# Side-chain replacements in a minibinder against nitrogen regulatory protein P-II

A helical phenylalanine, lying near a hydrophobic β-strand, marked the site examined on the nitrogen regulatory protein P-II (GlnB, GlnK) from Desulfovibrionales. Mutants of a 94-residue minibinder were each compared with the working design, the best one up to that point. All structures and binding changes were computational predictions, not experimental observations.

Target sequence: MIKDGYELVVTIVNKGWSSTIIEASQEAGARGATVLKGRGAGLKVAALFGIPVEPEKDIILNAVPADISRQVLLAISHSAALVKPGNGIAFILPITNIVGVFEQQDG

Starting binder sequence: MSFLKEYEERPSELVESIKFTSDEIDDELLDIIAEKLDLSEEEKKELKEIMKDYVKAMIKLGIAAIMINVDNGALYIRKKGDNFDMAVFKYKNQ

A model of the two together, with the target as the first chain:
Amino acid sequence: MIKDGYELVVTIVNKGWSSTIIEASQEAGARGATVLKGRGAGLKVAALFGIPVEPEKDIILNAVPADISRQVLLAISHSAALVKPGNGIAFILPITNIVGVFEQQDG
Amino acid sequence: MSFLKEYEERPSELVESIKFTSDEIDDELLDIIAEKLDLSEEEKKELKEIMKDYVKAMIKLGIAAIMINVDNGALYIRKKGDNFDMAVFKYKNQ
Repeated sequence: MIKDGYELVVTIVNKGWSSTIIEASQEAGARGATVLKGRGAGLKVAALFGIPVEPEKDIILNAVPADISRQVLLAISHSAALVKPGNGIAFILPITNIVGVFEQQDG
Repeated sequence: MSFLKEYEERPSELVESIKFTSDEIDDELLDIIAEKLDLSEEEKKELKEIMKDYVKAMIKLGIAAIMINVDNGALYIRKKGDNFDMAVFKYKNQ
């Protein structure tokens, strides 16, 4: 099942903050999240936005319908993890097409 | 616990929509934003440099949109080809 109309919300935060980001995204309507350890490319991305390399980073990925991506980004940006300077950054990448996305995780 | 979290829910209102290119991140653009969000001259200067850096990174990384938080609101910036569409949101903290 190939889908369009999705965008990827990427959040880079200090290690230990992923649950806060996930909760914020869920409150705004995101249903799934992937958490990665920030290594290599993740650290370089953070550096481009002037975010310190230390402490270690977590990267949270939310694939969401494009019509809610802004509100998801806003909710993440207001969370305690991003309110403090230097704690992280969040942004949206385009998704041309996506497969295997489930809006409603059976929970 | 709910009595502790007033700032976690901050409804916002769109107060300005601006189209610009990377070369147009200048004092004229920042004056518009500062007026809408009641930014100080120090905040305006800092935001100008942040916007330049973020737009540069958006171009390099293929980022579609980003949000910049300030005290009174947020700037949602979306890349549209060689142009950027910006929505300026002011928080309703009444």

## 1. Tyr7Trp, Asn69Ile and Tyr91Phe

These replacements made binder helix 1, strand 2 and a loop more hydrophobic. The starting design could not be placed reliably on the target, so its contacts were unknown. For this mutant, predicted binding was lower. Its placement was also uncertain, leaving the loss unexplained, and it was set aside.

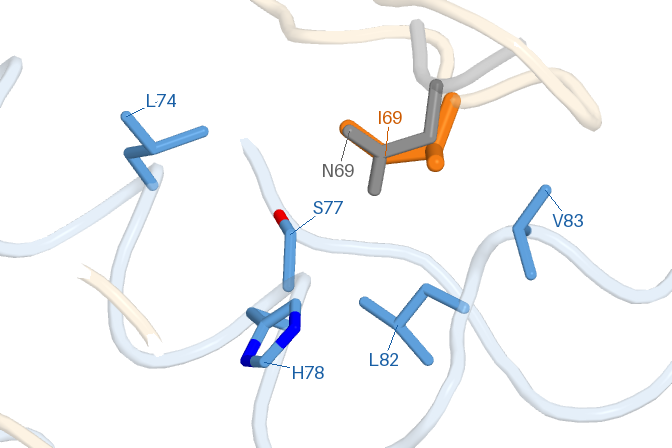
Asn69Ile near target Ser77, His78, Leu82 and Val83, with the old side chain gray, the new one orange and target residues blue. Only one of the repeated predictions is pictured each time, with dashes for its possible hydrogen bonds; the description keeps to bonds found in a majority of the models.

## 2. Tyr76Asp and Phe89Asp

Aspartate replaced aromatic residues, with no assignable contacts, in binder strands 3 and 4. The computed outcome was a loss, and the starting design was kept. No dependable binding mode emerged, although aspartate's poor strand propensity may have contributed.

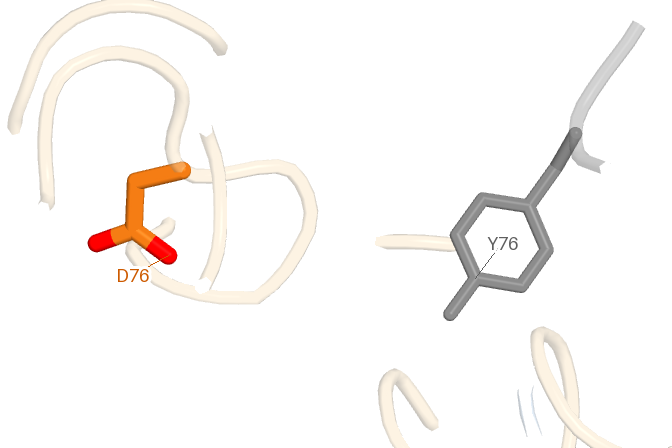
Tyr76Asp, with the old binder superimposed on the new pose and no target residue close enough to draw.

## 3. Tyr54Phe and Ile59Val

Binder helix 3, its contacts still undefined, lost a hydroxyl at position 54 and a carbon at position 59. Modelled engagement with the target likely faded. The complex remained too uncertain to suggest why, and neither replacement was retained.

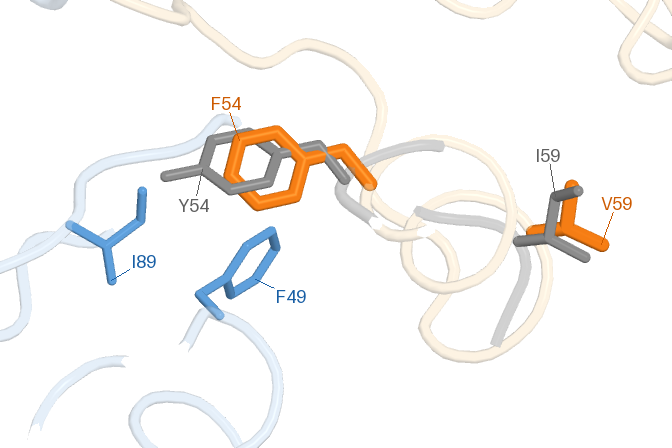
Tyr54Phe and Ile59Val with target Phe49 and Ile89.

## 4. Phe3Lys and Gly62Ser

This mutant placed a charge in binder helix 1 and a serine in a loop, both at positions without known partners. The predicted result was an improvement in binding, and it became the working design. The binder could now be placed: Lys3 made no persistent contact, while Ser62 grazed target Leu93 and Pro94. Such sparse contacts did not explain the gain.

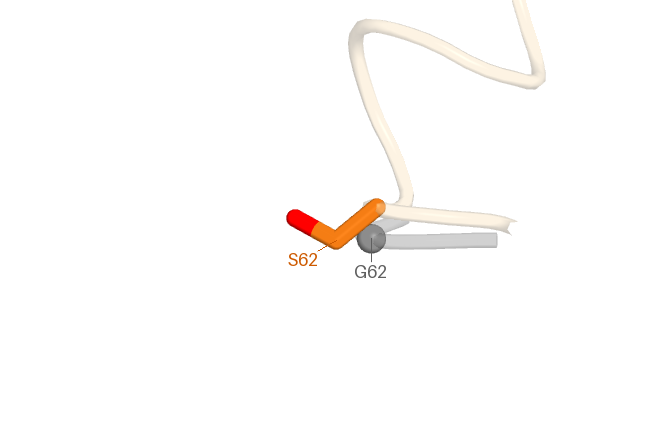
Gly62Ser, with no target residue near enough to show.

## 5. Asp53Arg

The charge was reversed at binder Asp53, a helix 3 residue with no stable target contact. Predicted binding was higher, and the replacement was carried forward. Arg53 packed against target Leu48 and Phe49. Its long aliphatic stem and flat guanidinium group probably covered this hydrophobic patch in a way that a short carboxylate side chain could not.

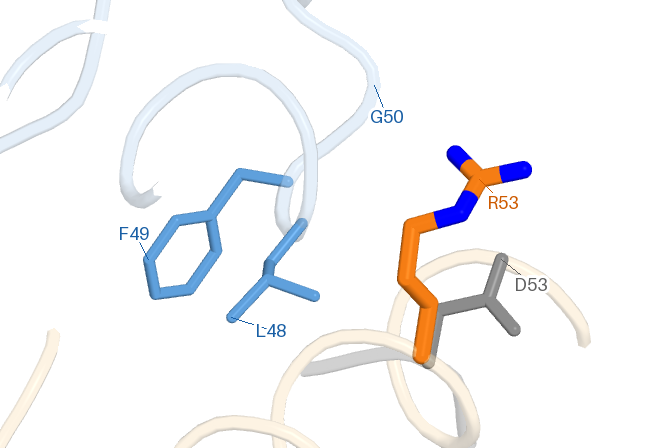
Asp53Arg with target Leu48, Phe49 and Gly50.

## 6. Lys3Phe, Ser12Pro and Ile50Arg

Binder Lys3 and Ile50, in helices 1 and 3, had no lasting contacts, while loop residue Ser12 brushed target His78. Relative to the working design, the computed outcome was a gain, and all three replacements were kept. Pro12 rested on target Leu74, Arg50 on target Pro85, and the unchanged binder Leu4 on target Glu27. The restored Phe3 had no steady partner. The added packing plausibly helped, although no replacement could be credited alone.

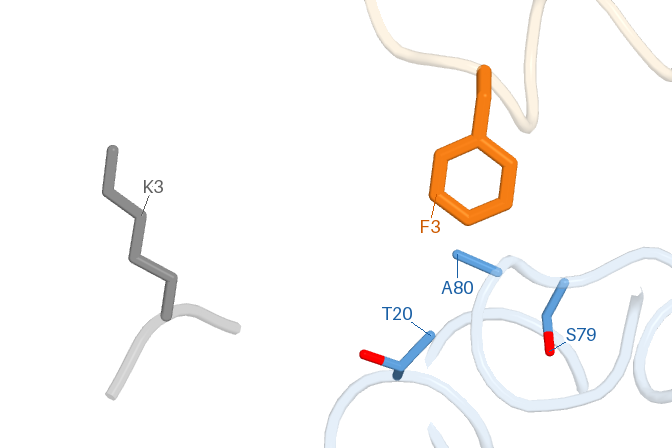
Lys3Phe with target Thr20, Ser79 and Ala80, the old binder superimposed on the new pose.

## 7. Tyr54Leu and Asn69Ile

Binder Tyr54 lay against target Phe49 and Ile89. Binder Asn69 hydrogen-bonded to the target backbone at Ser77 and Leu82 and packed against Ser77 and Val83. Modelled engagement likely faded sharply, and the mutant was dropped. Leu54 scarcely reached the tyrosine's partners, while Ile69 contacted target Ser77 and His78 without the hydrogen bonds. Binder Ile66 also lost target Phe49. Removal of the ring, the amide or both may have been responsible.

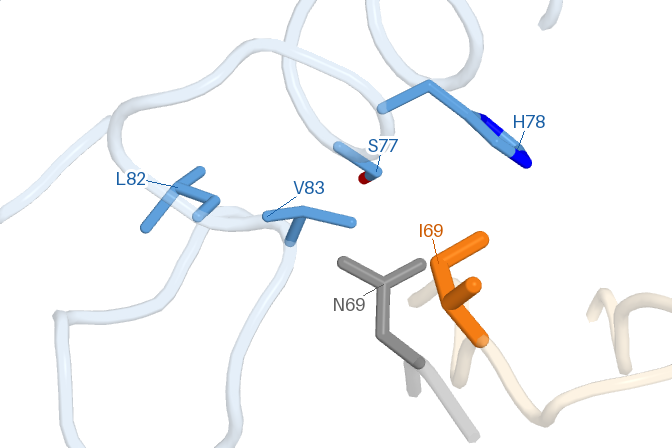
Asn69Ile with target Ser77, His78, Leu82 and Val83.

## 8. Arg53Leu and Met67Trp

Binder Arg53 covered target Leu48 and Phe49, and Met67, in binder strand 2, lay against target Leu73, Leu74 and Ser77. Taking on both replacements was predicted to cause a large loss of binding, so neither was kept. Leu53 only grazed target Leu48. Trp67 retained the methionine's partners, but binder Pro12 lost target Leu74 and binder Asn69 lost its bond to target Leu82. Leucine may have lacked reach, and the rigid indole may have displaced its neighbours.

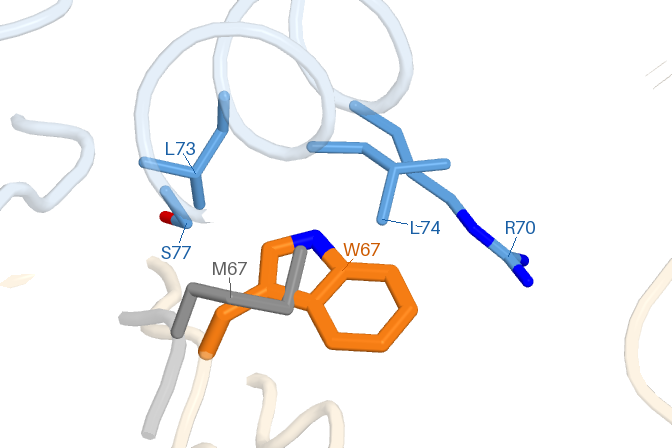
Met67Trp with target Arg70, Leu73, Leu74 and Ser77.

## 9. Tyr54Phe and Arg78Thr

Binder Tyr54 contacted target Phe49 and Ile89, while Arg78, in binder strand 3, formed a salt bridge with target Glu7. Predicted binding was far lower, and the working design stood. Phe54 preserved the ring contacts, but Thr78 had no stable partner, and binder Pro12 and Asn69 again lost contacts. The broken salt bridge was a plausible cause, although the missing tyrosine hydroxyl could not be excluded.

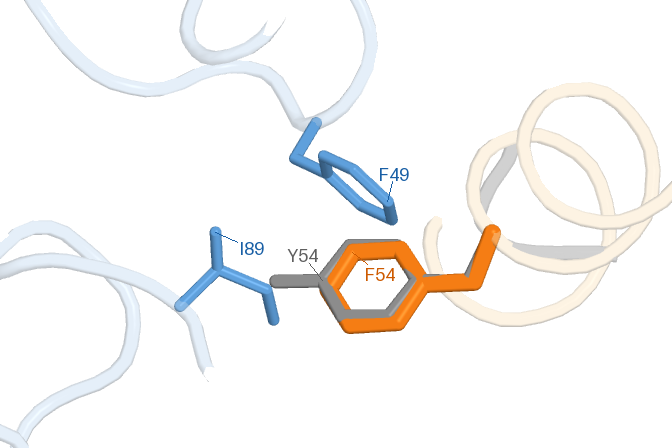
Tyr54Phe with target Phe49 and Ile89.

## 10. Ala57Gln

Glutamine replaced binder Ala57, which met target Phe49 from helix 3. The computed outcome was essentially a wash, and alanine was retained. Gln57 reached target Leu48 as well as Phe49, and binder Arg78 gained a hydrogen bond to target Ser69. Binder Arg50, Leu61 and Asn69 lost packing, however, suggesting that the changes offset one another.

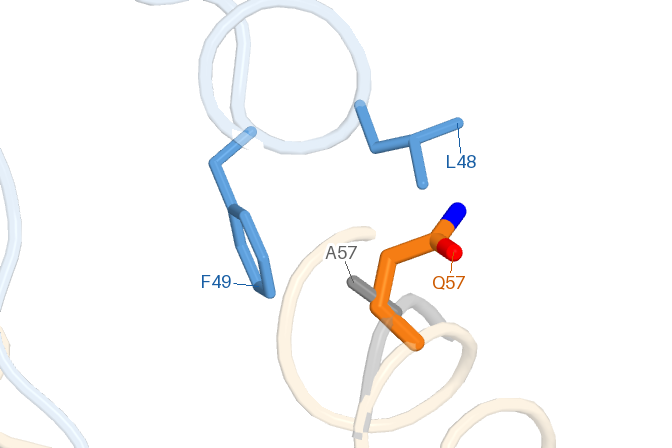
Ala57Gln with target Leu48 and Phe49.

## 11. Phe3Tyr, Leu4Arg and Tyr7Glu

In binder helix 1, Phe3 had no steady partner, Leu4 lay against target Glu27, and Tyr7 skimmed target Leu74. Modelled engagement likely remained steady, and the mutant was not adopted. None of the new residues held a contact, but binder Met67 gained a backbone hydrogen bond with target Ala90, and binder Tyr91 met target Val83. Either these helix positions contributed little or the new contacts compensated.

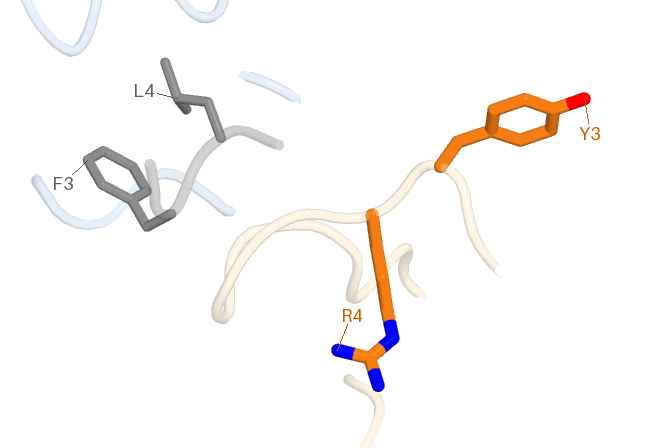
Phe3Tyr and Leu4Arg, with the old binder overlaid on the new pose and no target residue within drawing range.

## 12. Tyr54Ile and Ala57Val

Binder Tyr54 and Ala57 shared target Phe49, and the tyrosine also touched target Ile89. Introducing β-branched residues at both was predicted to weaken binding, and they were discarded. Neither maintained a target contact, and binder Arg50, Arg53 and Leu61 lost packing too. Because β-branching is unfavorable in helices, helix 3 may have seated less well as a whole.

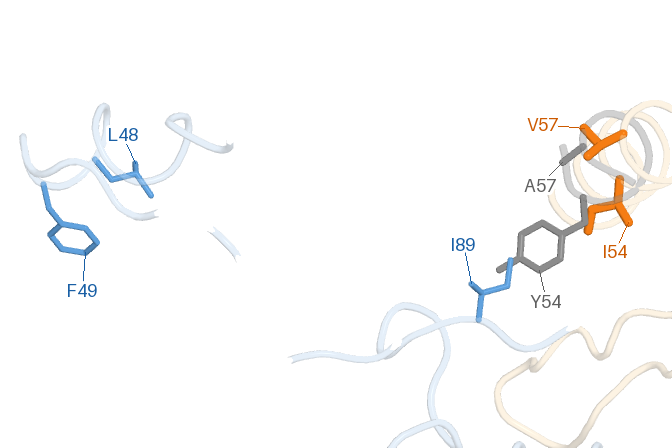
Tyr54Ile and Ala57Val with target Leu48, Phe49 and Ile89.

## 13. Ser2His, Ser62Gln and Ala65Val

In binder loops, Ser2 lightly touched target Glu27, and Ser62 target Leu93 and Pro94. Ala65, in binder strand 2, held target Ile92 through packing and backbone hydrogen bonding. Predicted binding was much lower, and the mutant was rejected. His2 bonded to the backbone of target Glu27, and Gln62 and Val65 kept the earlier contacts, but binder Leu4, Pro12 and Ala64 lost their former packing. Valine may have crowded the strand pairing, or histidine may have shifted the binder's N-terminus.

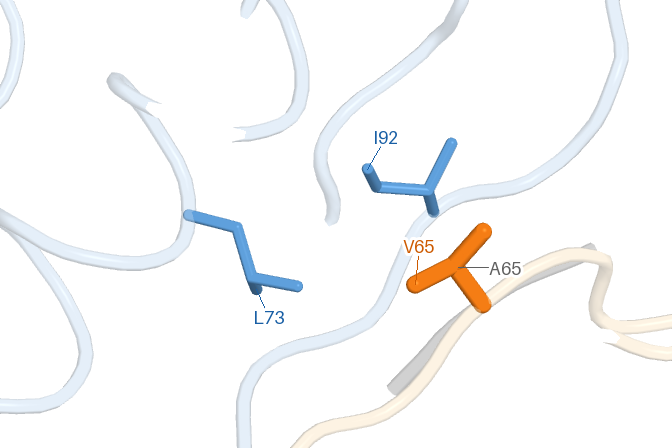
Ala65Val with target Leu73 and Ile92.

## 14. Ala65Tyr, Met67Tyr and Tyr91Arg

Binder Ala65 paired with target Ile92, binder Met67 contacted target Leu73, Leu74 and Ser77, and binder Tyr91 leaned on target His78. The computed outcome was a large loss, leaving the working design unchanged. The mutant could no longer be placed reliably. Two bulky rings on strand 2 might have obstructed pairing, but no contacts were available to support this.

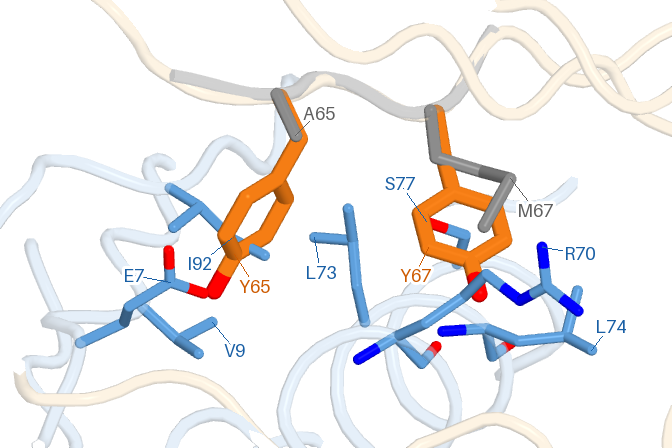
Met67Tyr and Ala65Tyr overlaid on the earlier design's pose, with target residues including Leu73, Leu74, Ser77 and Ile92.

## 15. Leu4Pro, Glu8Gly and Pro12Gly

Binder Leu4 and Pro12 touched target Glu27 and Leu74, respectively, while binder Glu8 had no stable partner. Modelled engagement likely faded, and the replacements were not kept. None of the new residues held the target, and binder Asn69 lost its bond to target Leu82. Proline and glycine may have destabilized helix 1, while Gly12 offered no side chain for packing.

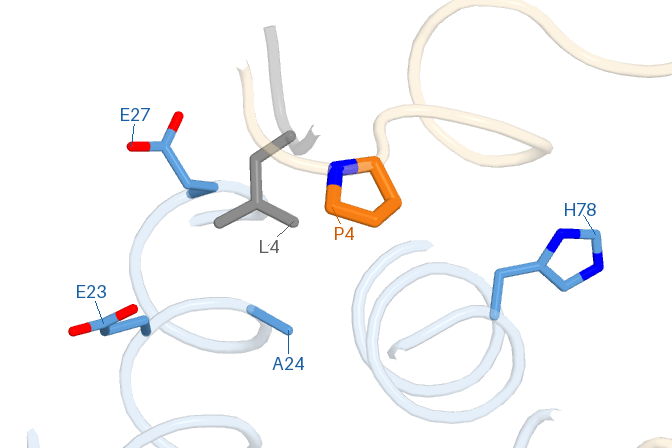
Leu4Pro with target Glu23, Ala24, Glu27 and His78.

## 16. Ser62Gly

Binder Ser62, at the fringe of target Leu93 and Pro94, reverted to glycine. The predicted result was no appreciable change in binding, and serine stayed. Gly62 made the same marginal contacts, suggesting that the serine side chain mattered little in this background.

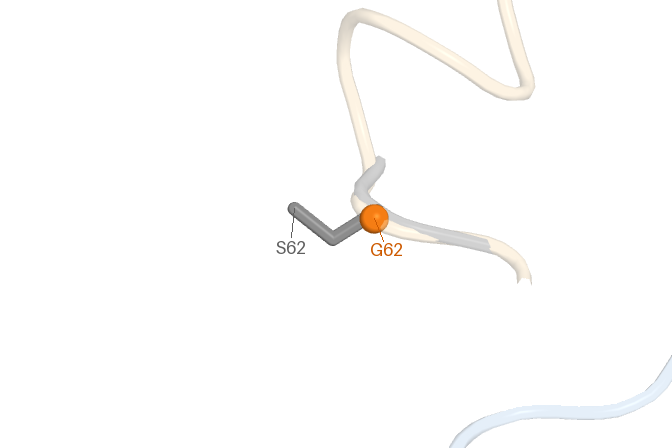
Ser62Gly, with no target residue close enough to draw.

## The final design and the target's preferences

Mutant 6 was the best overall, differing from the start by Ser12Pro, Ile50Arg, Asp53Arg and Gly62Ser. Its predicted binding was far better than that of the starting design, and its interface was modelled with confidence.

Final binder sequence: MSFLKEYEERPPELVESIKFTSDEIDDELLDIIAEKLDLSEEEKKELKERMKRYVKAMIKLSIAAIMINVDNGALYIRKKGDNFDMAVFKYKNQ

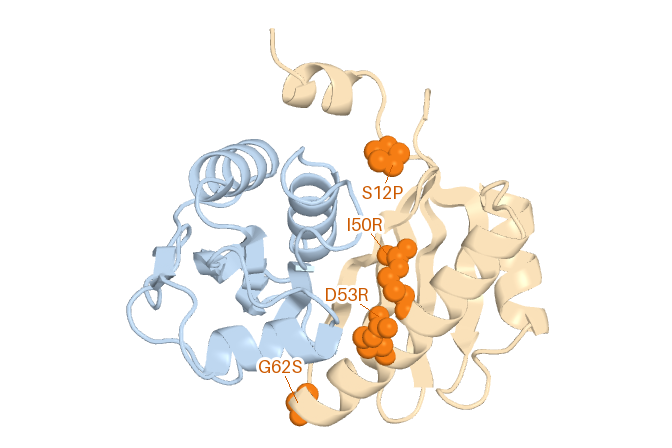
The final complex, with the target pale blue, the binder pale orange and side chains that differ from the start as orange spheres.

The predictions favored a binder strand paired with target Ile92, with small residues at binder positions 64 and 65, a flexible hydrophobic methionine at 67, and an asparagine at 69 to bond with the target backbone. Target Phe49 and its hydrophobic neighbours were covered by binder Arg53, Tyr54, Ala57, Leu61, Ile63 and Ile66. Arginine at 53 was the only replacement to give a predicted gain on its own, and position 57 tolerated glutamine. Around this core, binder Arg78 supplied a positive charge for target Glu7, binder Pro12 and Arg50 added packing, and binder aromatics at 76, 89 and 91 lay along the target helix bearing Arg70 and His78.

The predictions disfavored mutants that enlarged binder Ala65 or Met67, shortened Arg53, replaced Tyr54, Asn69 or Arg78, or put aspartates in the strands or helix breakers in helix 1. Each of these changes was tested only alongside others, so their individual costs remained uncertain.